Tuning a minibinder against a SnoaL-like protein

A proline in a surface loop marks the site on this target, a SnoaL-like domain-containing protein from Actinomycetes, where a 94-residue minibinder is modelled. All structures and binding changes here are computed, and none has been checked by experiment.

Target sequence: MSDTRAADVAAIRAVLAESYRAWEAGDATAMVADYTEDATAILPGSLRDGREAVRASMDLAFAGPLKSTSTWNRTLGIRFLGRDAALVVNESGILFGGASEVPDAHKVYATWVLEKRDGRWLIAAYHNSPMHLPTA

Starting binder: SNKEDYALTDEEEKLNEKEILKQMRKYADLYFSGKIKDPEEKLKVLFKYLSFFLLFLRKVHEDKQAGDPDAGKVNKEEEELLDKAWELFLRHGF

The two are predicted to dock like this:
Amino acid sequence: MSDTRAADVAAIRAVLAESYRAWEAGDATAMVADYTEDATAILPGSLRDGREAVRASMDLAFAGPLKSTSTWNRTLGIRFLGRDAALVVNESGILFGGASEVPDAHKVYATWVLEKRDGRWLIAAYHNSPMHLPTA
Amino acid sequence: SNKEDYALTDEEEKLNEKEILKQMRKYADLYFSGKIKDPEEKLKVLFKYLSFFLLFLRKVHEDKQAGDPDAGKVNKEEEELLDKAWELFLRHGF
Repeated sequence: MSDTRAADVAAIRAVLAESYRAWEAGDATAMVADYTEDATAILPGSLRDGREAVRASMDLAFAGPLKSTSTWNRTLGIRFLGRDAALVVNESGILFGGASEVPDAHKVYATWVLEKRDGRWLIAAYHNSPMHLPTA
Repeated sequence: SNKEDYALTDEEEKLNEKEILKQMRKYADLYFSGKIKDPEEKLKVLFKYLSFFLLFLRKVHEDKQAGDPDAGKVNKEEEELLDKAWELFLRHGF
């Protein structure tokens, strides 16, 4: 891996790690600080269209069901789409009540799309899908 | 919108496992009734249901740490209630 590409991977990982830290702090503004203004987040049954929509939704969630939670994240791969765009695929889940692991049944696959603007990597999109669907 | 309407009260945070399950039943019945048409009201009910679900998980963890042999024990109806809460949790962006 070239030195330039290694620096990009490190920067991308740092952008995501800061978002995870902000989640644990319950800080919706910090959580979306590295999102593009027009970023989207898609989750089952939900489209959050724009950084402010993501922030507002998470701000309410941190006051309610996400209070005192953190996230578990494992990067499966980072793939570059030219010089200034990247896809990151993660396994992810939410940690409740001081738990140190997420049961497989509660995990999601997540795709992050990032773009580099003026030397800075920003989150342009987030999309997840549950690893396991509830039985009917 | 008023964030306080989306959160558990301090008194609700003090409930034990079985009291929490009763609250979850109440809010699940409201949410799935089909009678709430206002999207904001429906979201508040959902957030109460999910907040009680997560509180239940935390209380089970605490009760197990305290050595309670009955911690986390649920009947079949309560298990279905918890499974449904998890399904909604995944669907609504957490």

The proline, target P65, initially meets binder F47, L50, L54 and F94, while target F96 lies against the binder's fourth and fifth helices. Each step makes one mutation in the template, the best design so far, and is judged against it.

The first step, L54M, changes a helix 4 leucine that rests on target P65 and F96. Predicted binding is stronger, and M54 enters the template. Methionine keeps P65 but leaves F96, while binder Y6 gains contact with target A63 and G64 and a hydrogen bond to the target's L60 backbone. A flexible, unbranched chain may let the binder settle more comfortably.

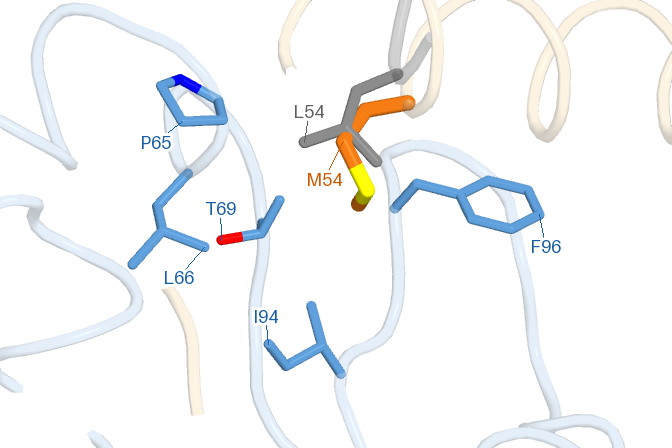
L54M, with the old side chain in gray, the new in orange, and target residues including P65 and F96 in blue. In every panel, a dashed line is a polar contact in that particular model; a bond that most other predictions lack is treated as absent in the text.

H61Y replaces a helix 4 histidine touching target F96. Predicted affinity is essentially unchanged, so H61 stays. Tyrosine lies along target G97, G98 and A99 and hydrogen-bonds to the G98 backbone, apparently an even trade.

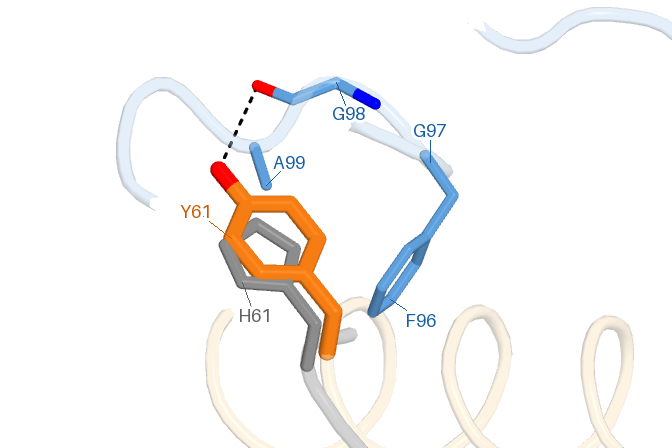
H61Y beside target F96, G97, G98 and A99.

M54F puts a ring in place of the methionine on target P65. This is predicted to diminish binding, and M54 remains. Phenylalanine still meets P65, but binder Y6 loses its added contacts as others form elsewhere. The rigid ring probably adapts less well than methionine.

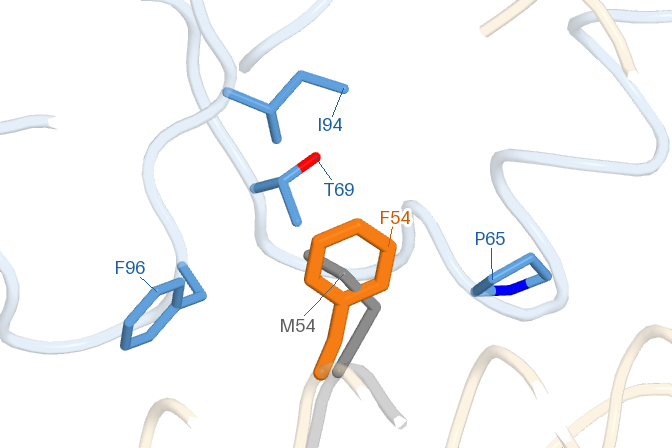
M54F with target P65, T69, I94 and F96.

In helix 5, F89V shrinks a side chain seated on target L66 and I94. Predicted affinity decreases, and the mutation is dropped. Valine only grazes target F96 and seems too short to cover this hydrophobic patch.

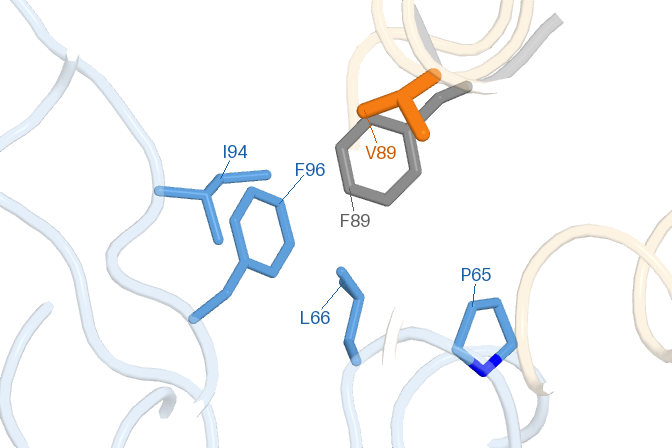
F89V among target P65, L66, I94 and F96.

R91Y alters a helix 5 arginine that brushes target L43, P44, S46 and R48. Predicted binding holds about level, leaving the template as it is. Tyrosine reaches target P44, P130 and P134 and hydrogen-bonds to the H132 backbone. A longer list of contacts evidently need not bring a net gain.

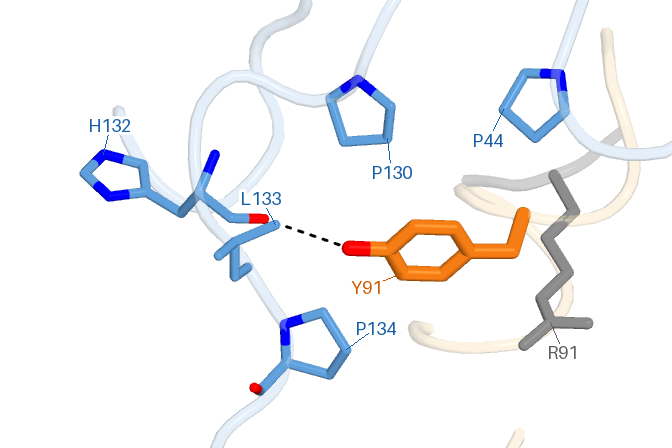
R91Y near target P44, P130, H132 and P134, with the old binder laid onto the new pose.

G93R adds a long, charged side chain at the end of helix 5, where glycine lightly skirts target W23, L43, R48, M58, L66 and I94. The variant is expected to be a weaker binder and is set aside. Arginine lies against target I94 and V108, where burying a charge among nonpolar groups is probably costly.

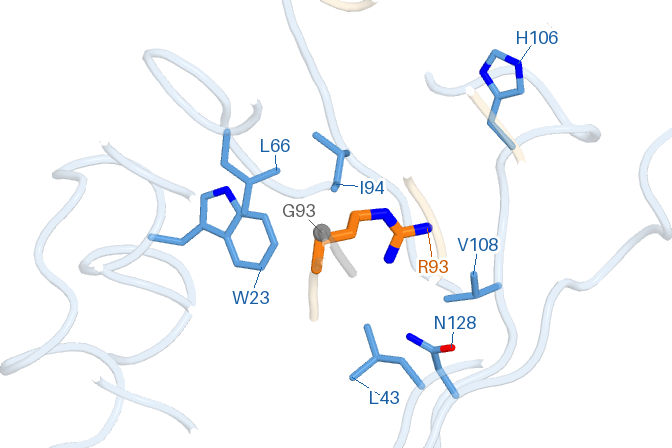
Binder G93R with target residues including W23, L43, I94 and V108.

E87Y changes a helix 5 glutamate that has no stable partner on the target. Predicted affinity increases, and Y87 is carried forward. Its ring rests on target P134, and binder H61 gains a hydrogen bond to the target's G98 backbone. Aromatic rings pair well with proline, which likely explains the gain. Binder Y6 loses its added contacts here too, so they appear dispensable.

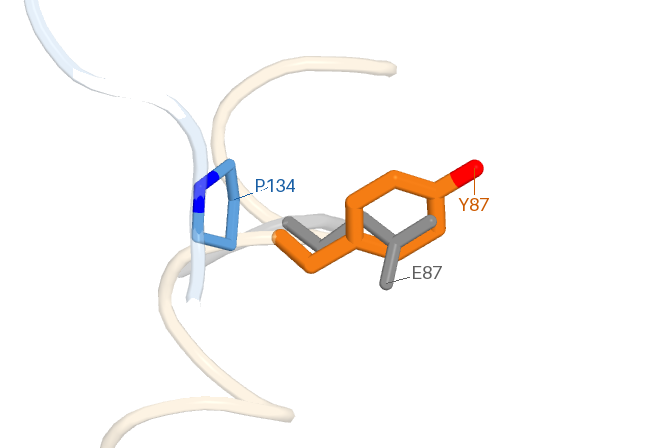
E87Y next to target P134.

L50I swaps a helix 4 leucine on target P65 for its isomer. Predicted binding is much weaker, so L50 is retained. Isoleucine still touches P65, and binder H61 leaves target F96, which hardly accounts for so large an effect. Branching next to the backbone may fit poorly in the helix or against the proline.

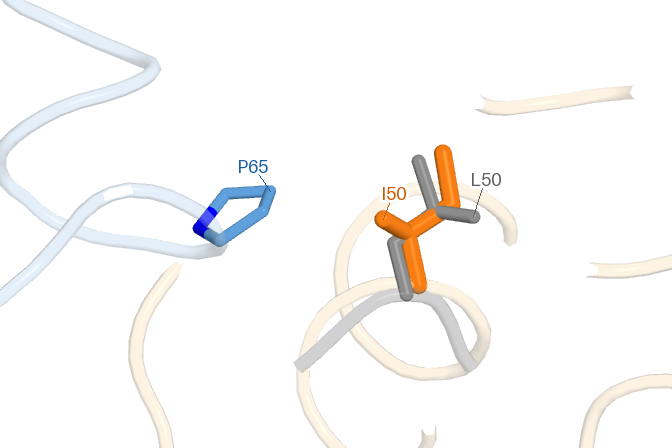
L50I next to target P65.

H92D replaces a helix 5 histidine whose backbone hydrogen-bonds to target R48. The mutation is predicted to diminish binding and is not kept. Although aspartate could in principle pair with arginine, it merely brushes target P44, and the bond to R48 disappears. It may shift the backbone out of position.

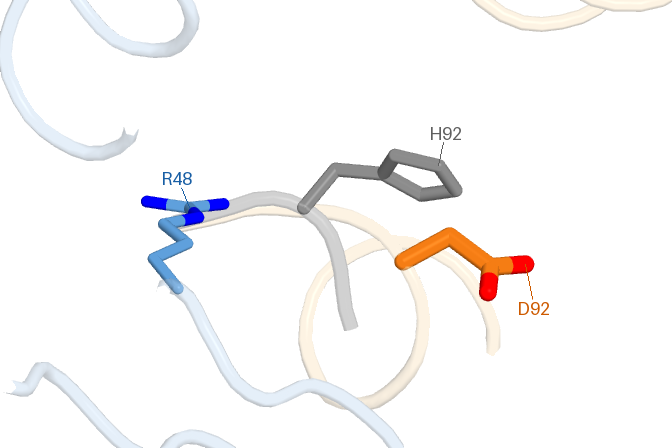
H92D beside target R48.

Y87D exchanges the tyrosine on target P134 for a short acid. Predicted affinity decreases sharply, and Y87 stays. Aspartate scarcely reaches target P134 and T135, and binder W86 and L90 also lose P134. With glutamate and aspartate both faring worse than tyrosine, this position appears to favor a ring over a negative charge.

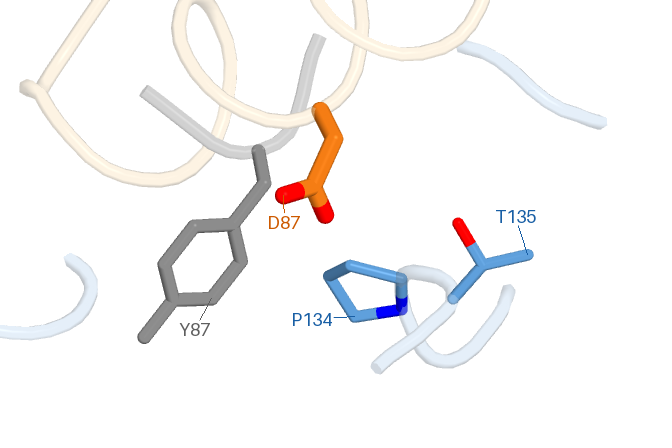
Y87D with target P134 and T135.

R91F removes the arginine now loosely adjoining target P44, G45 and S46. The result is expected to be a much weaker binder and is discarded. Phenylalanine settles on P44, while binder L90 loses that proline and binder W86 loses target P134. Tyrosine may have been tolerated because it can hydrogen-bond, though it was tried in an earlier template.

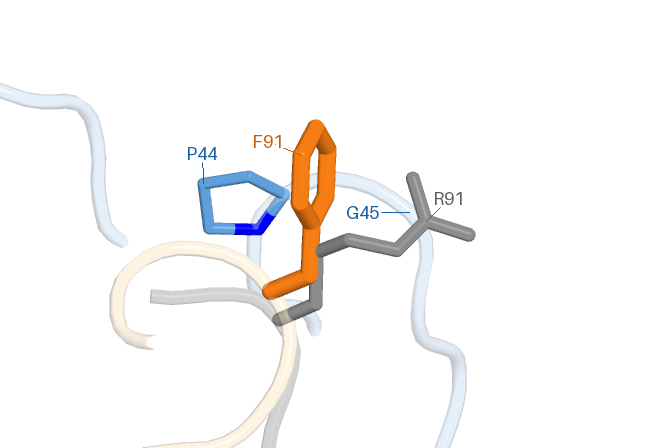
R91F beside target P44 and G45.

S51R enlarges a helix 4 serine that just reaches target G64 and P65. Predicted binding is far weaker, and serine remains. The complex cannot be modelled reliably, so contacts offer no explanation; arginine may simply lack room beside the loop.

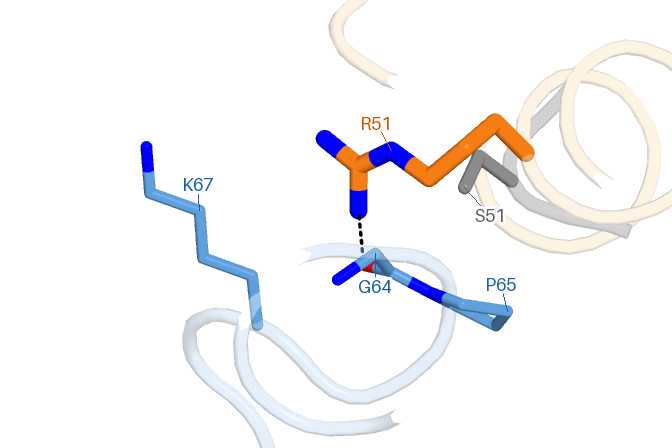
S51R with target G64, P65 and K67.

L90G strips away a helix 5 side chain lying against target P44, P130 and P134. A large decrease in predicted affinity follows, so the template keeps L90. Glycine makes no lasting contact, and binder W86 comes off target P134. Lost hydrophobic packing and a more flexible helix are both plausible causes.

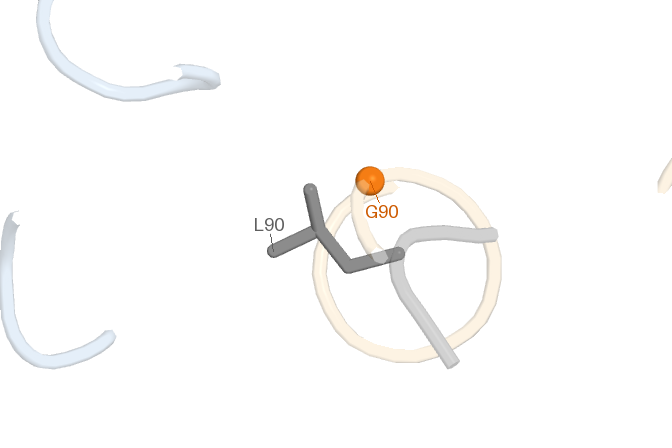
L90G, with the old binder laid onto the new pose and no target residue close enough to draw.

G93L changes the binder glycine that sits at the fringe of target L43, R48, M58 and I94. It is predicted to boost binding and joins the template. Leucine nestles against target P65 and L66. Binder S51 also closes onto P65, and binder R91 meets target G45 and hydrogen-bonds to its backbone. Leucine probably fills nonpolar space without the charge that arginine brought.

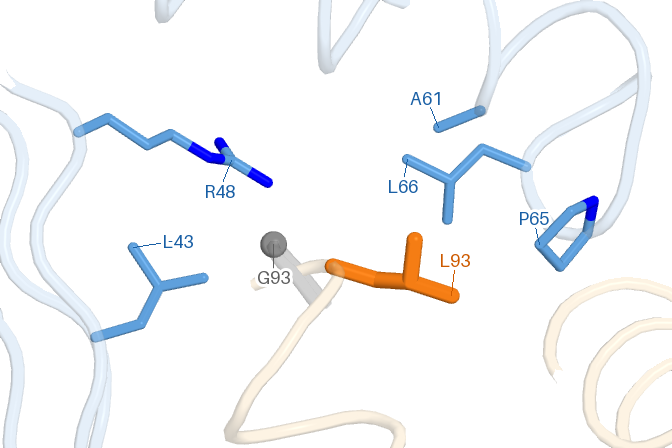
Binder G93L among target L43, R48, A61, P65 and L66.

W86Q replaces a helix 5 tryptophan leaning on target H106. Predicted binding is weaker, and W86 is kept. Glutamine touches target A105, H106 and P134 and hydrogen-bonds to the A105 backbone, but binder R91 loses its backbone bond to target S46. The new polar contact may not make up for the broad indole surface.

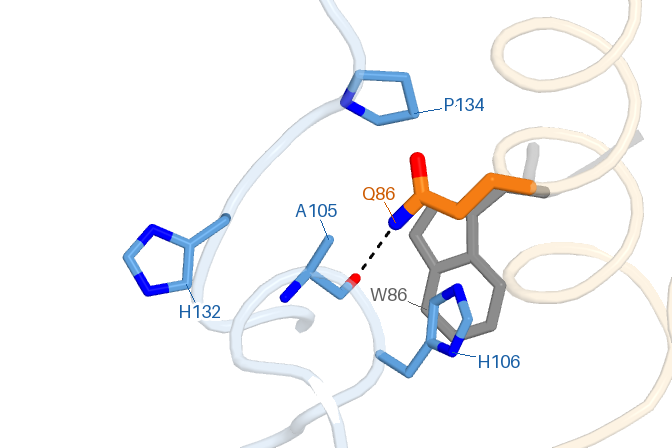
W86Q with target A105, H106, H132 and P134.

R91F is now tried in the template carrying L93, where the arginine touches target G45 and hydrogen-bonds with both G45 and S46. Predicted affinity again decreases steeply, and R91 stays. Phenylalanine trades those bonds for contact with target P44, while binder R58 and H61 leave target F96. This supports the inference that the position needs hydrogen-bonding ability.

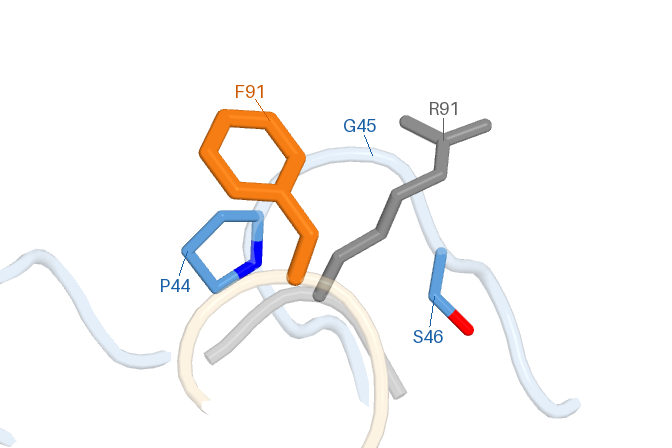
R91F beside target P44, G45 and S46.

The best design combines L54M, E87Y and G93L. It has a confidently modelled interface and is expected to be a much stronger binder than the starting design.

Final binder: SNKEDYALTDEEEKLNEKEILKQMRKYADLYFSGKIKDPEEKLKVLFKYLSFFMLFLRKVHEDKQAGDPDAGKVNKEEEELLDKAWYLFLRHLF

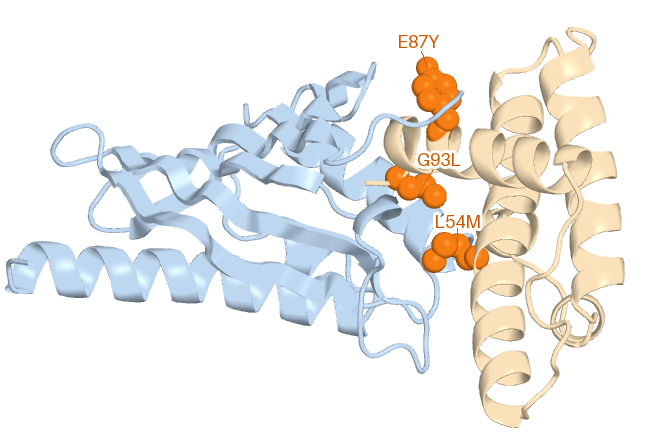
The final complex, with the target pale blue, the binder pale orange and the side chains that differ from the start as orange spheres.

The predictions favor a binder that covers this target's prolines and neighboring nonpolar surface with closely fitting side chains. Binder F47, L50, a small S51 and L93 surround target P65, and methionine is preferred to leucine or phenylalanine nearby at 54. A large F89 covers target L66 and I94, W86 meets target H106, an aromatic Y87 rests on target P134, and L90 spans target P130 and P134. Binder L57, R58 and H61 flank target F96.

Polar contacts complete the modelled interface: binder R91 and H92 hydrogen-bond with target G45, S46 and R48, and the unvaried K3 pairs with target D59. The predictions argue against arginine at binder positions 51 and 93, acids at 87 and 92, isoleucine at 50, phenylalanine at 91, and smaller side chains at 86, 89 and 90.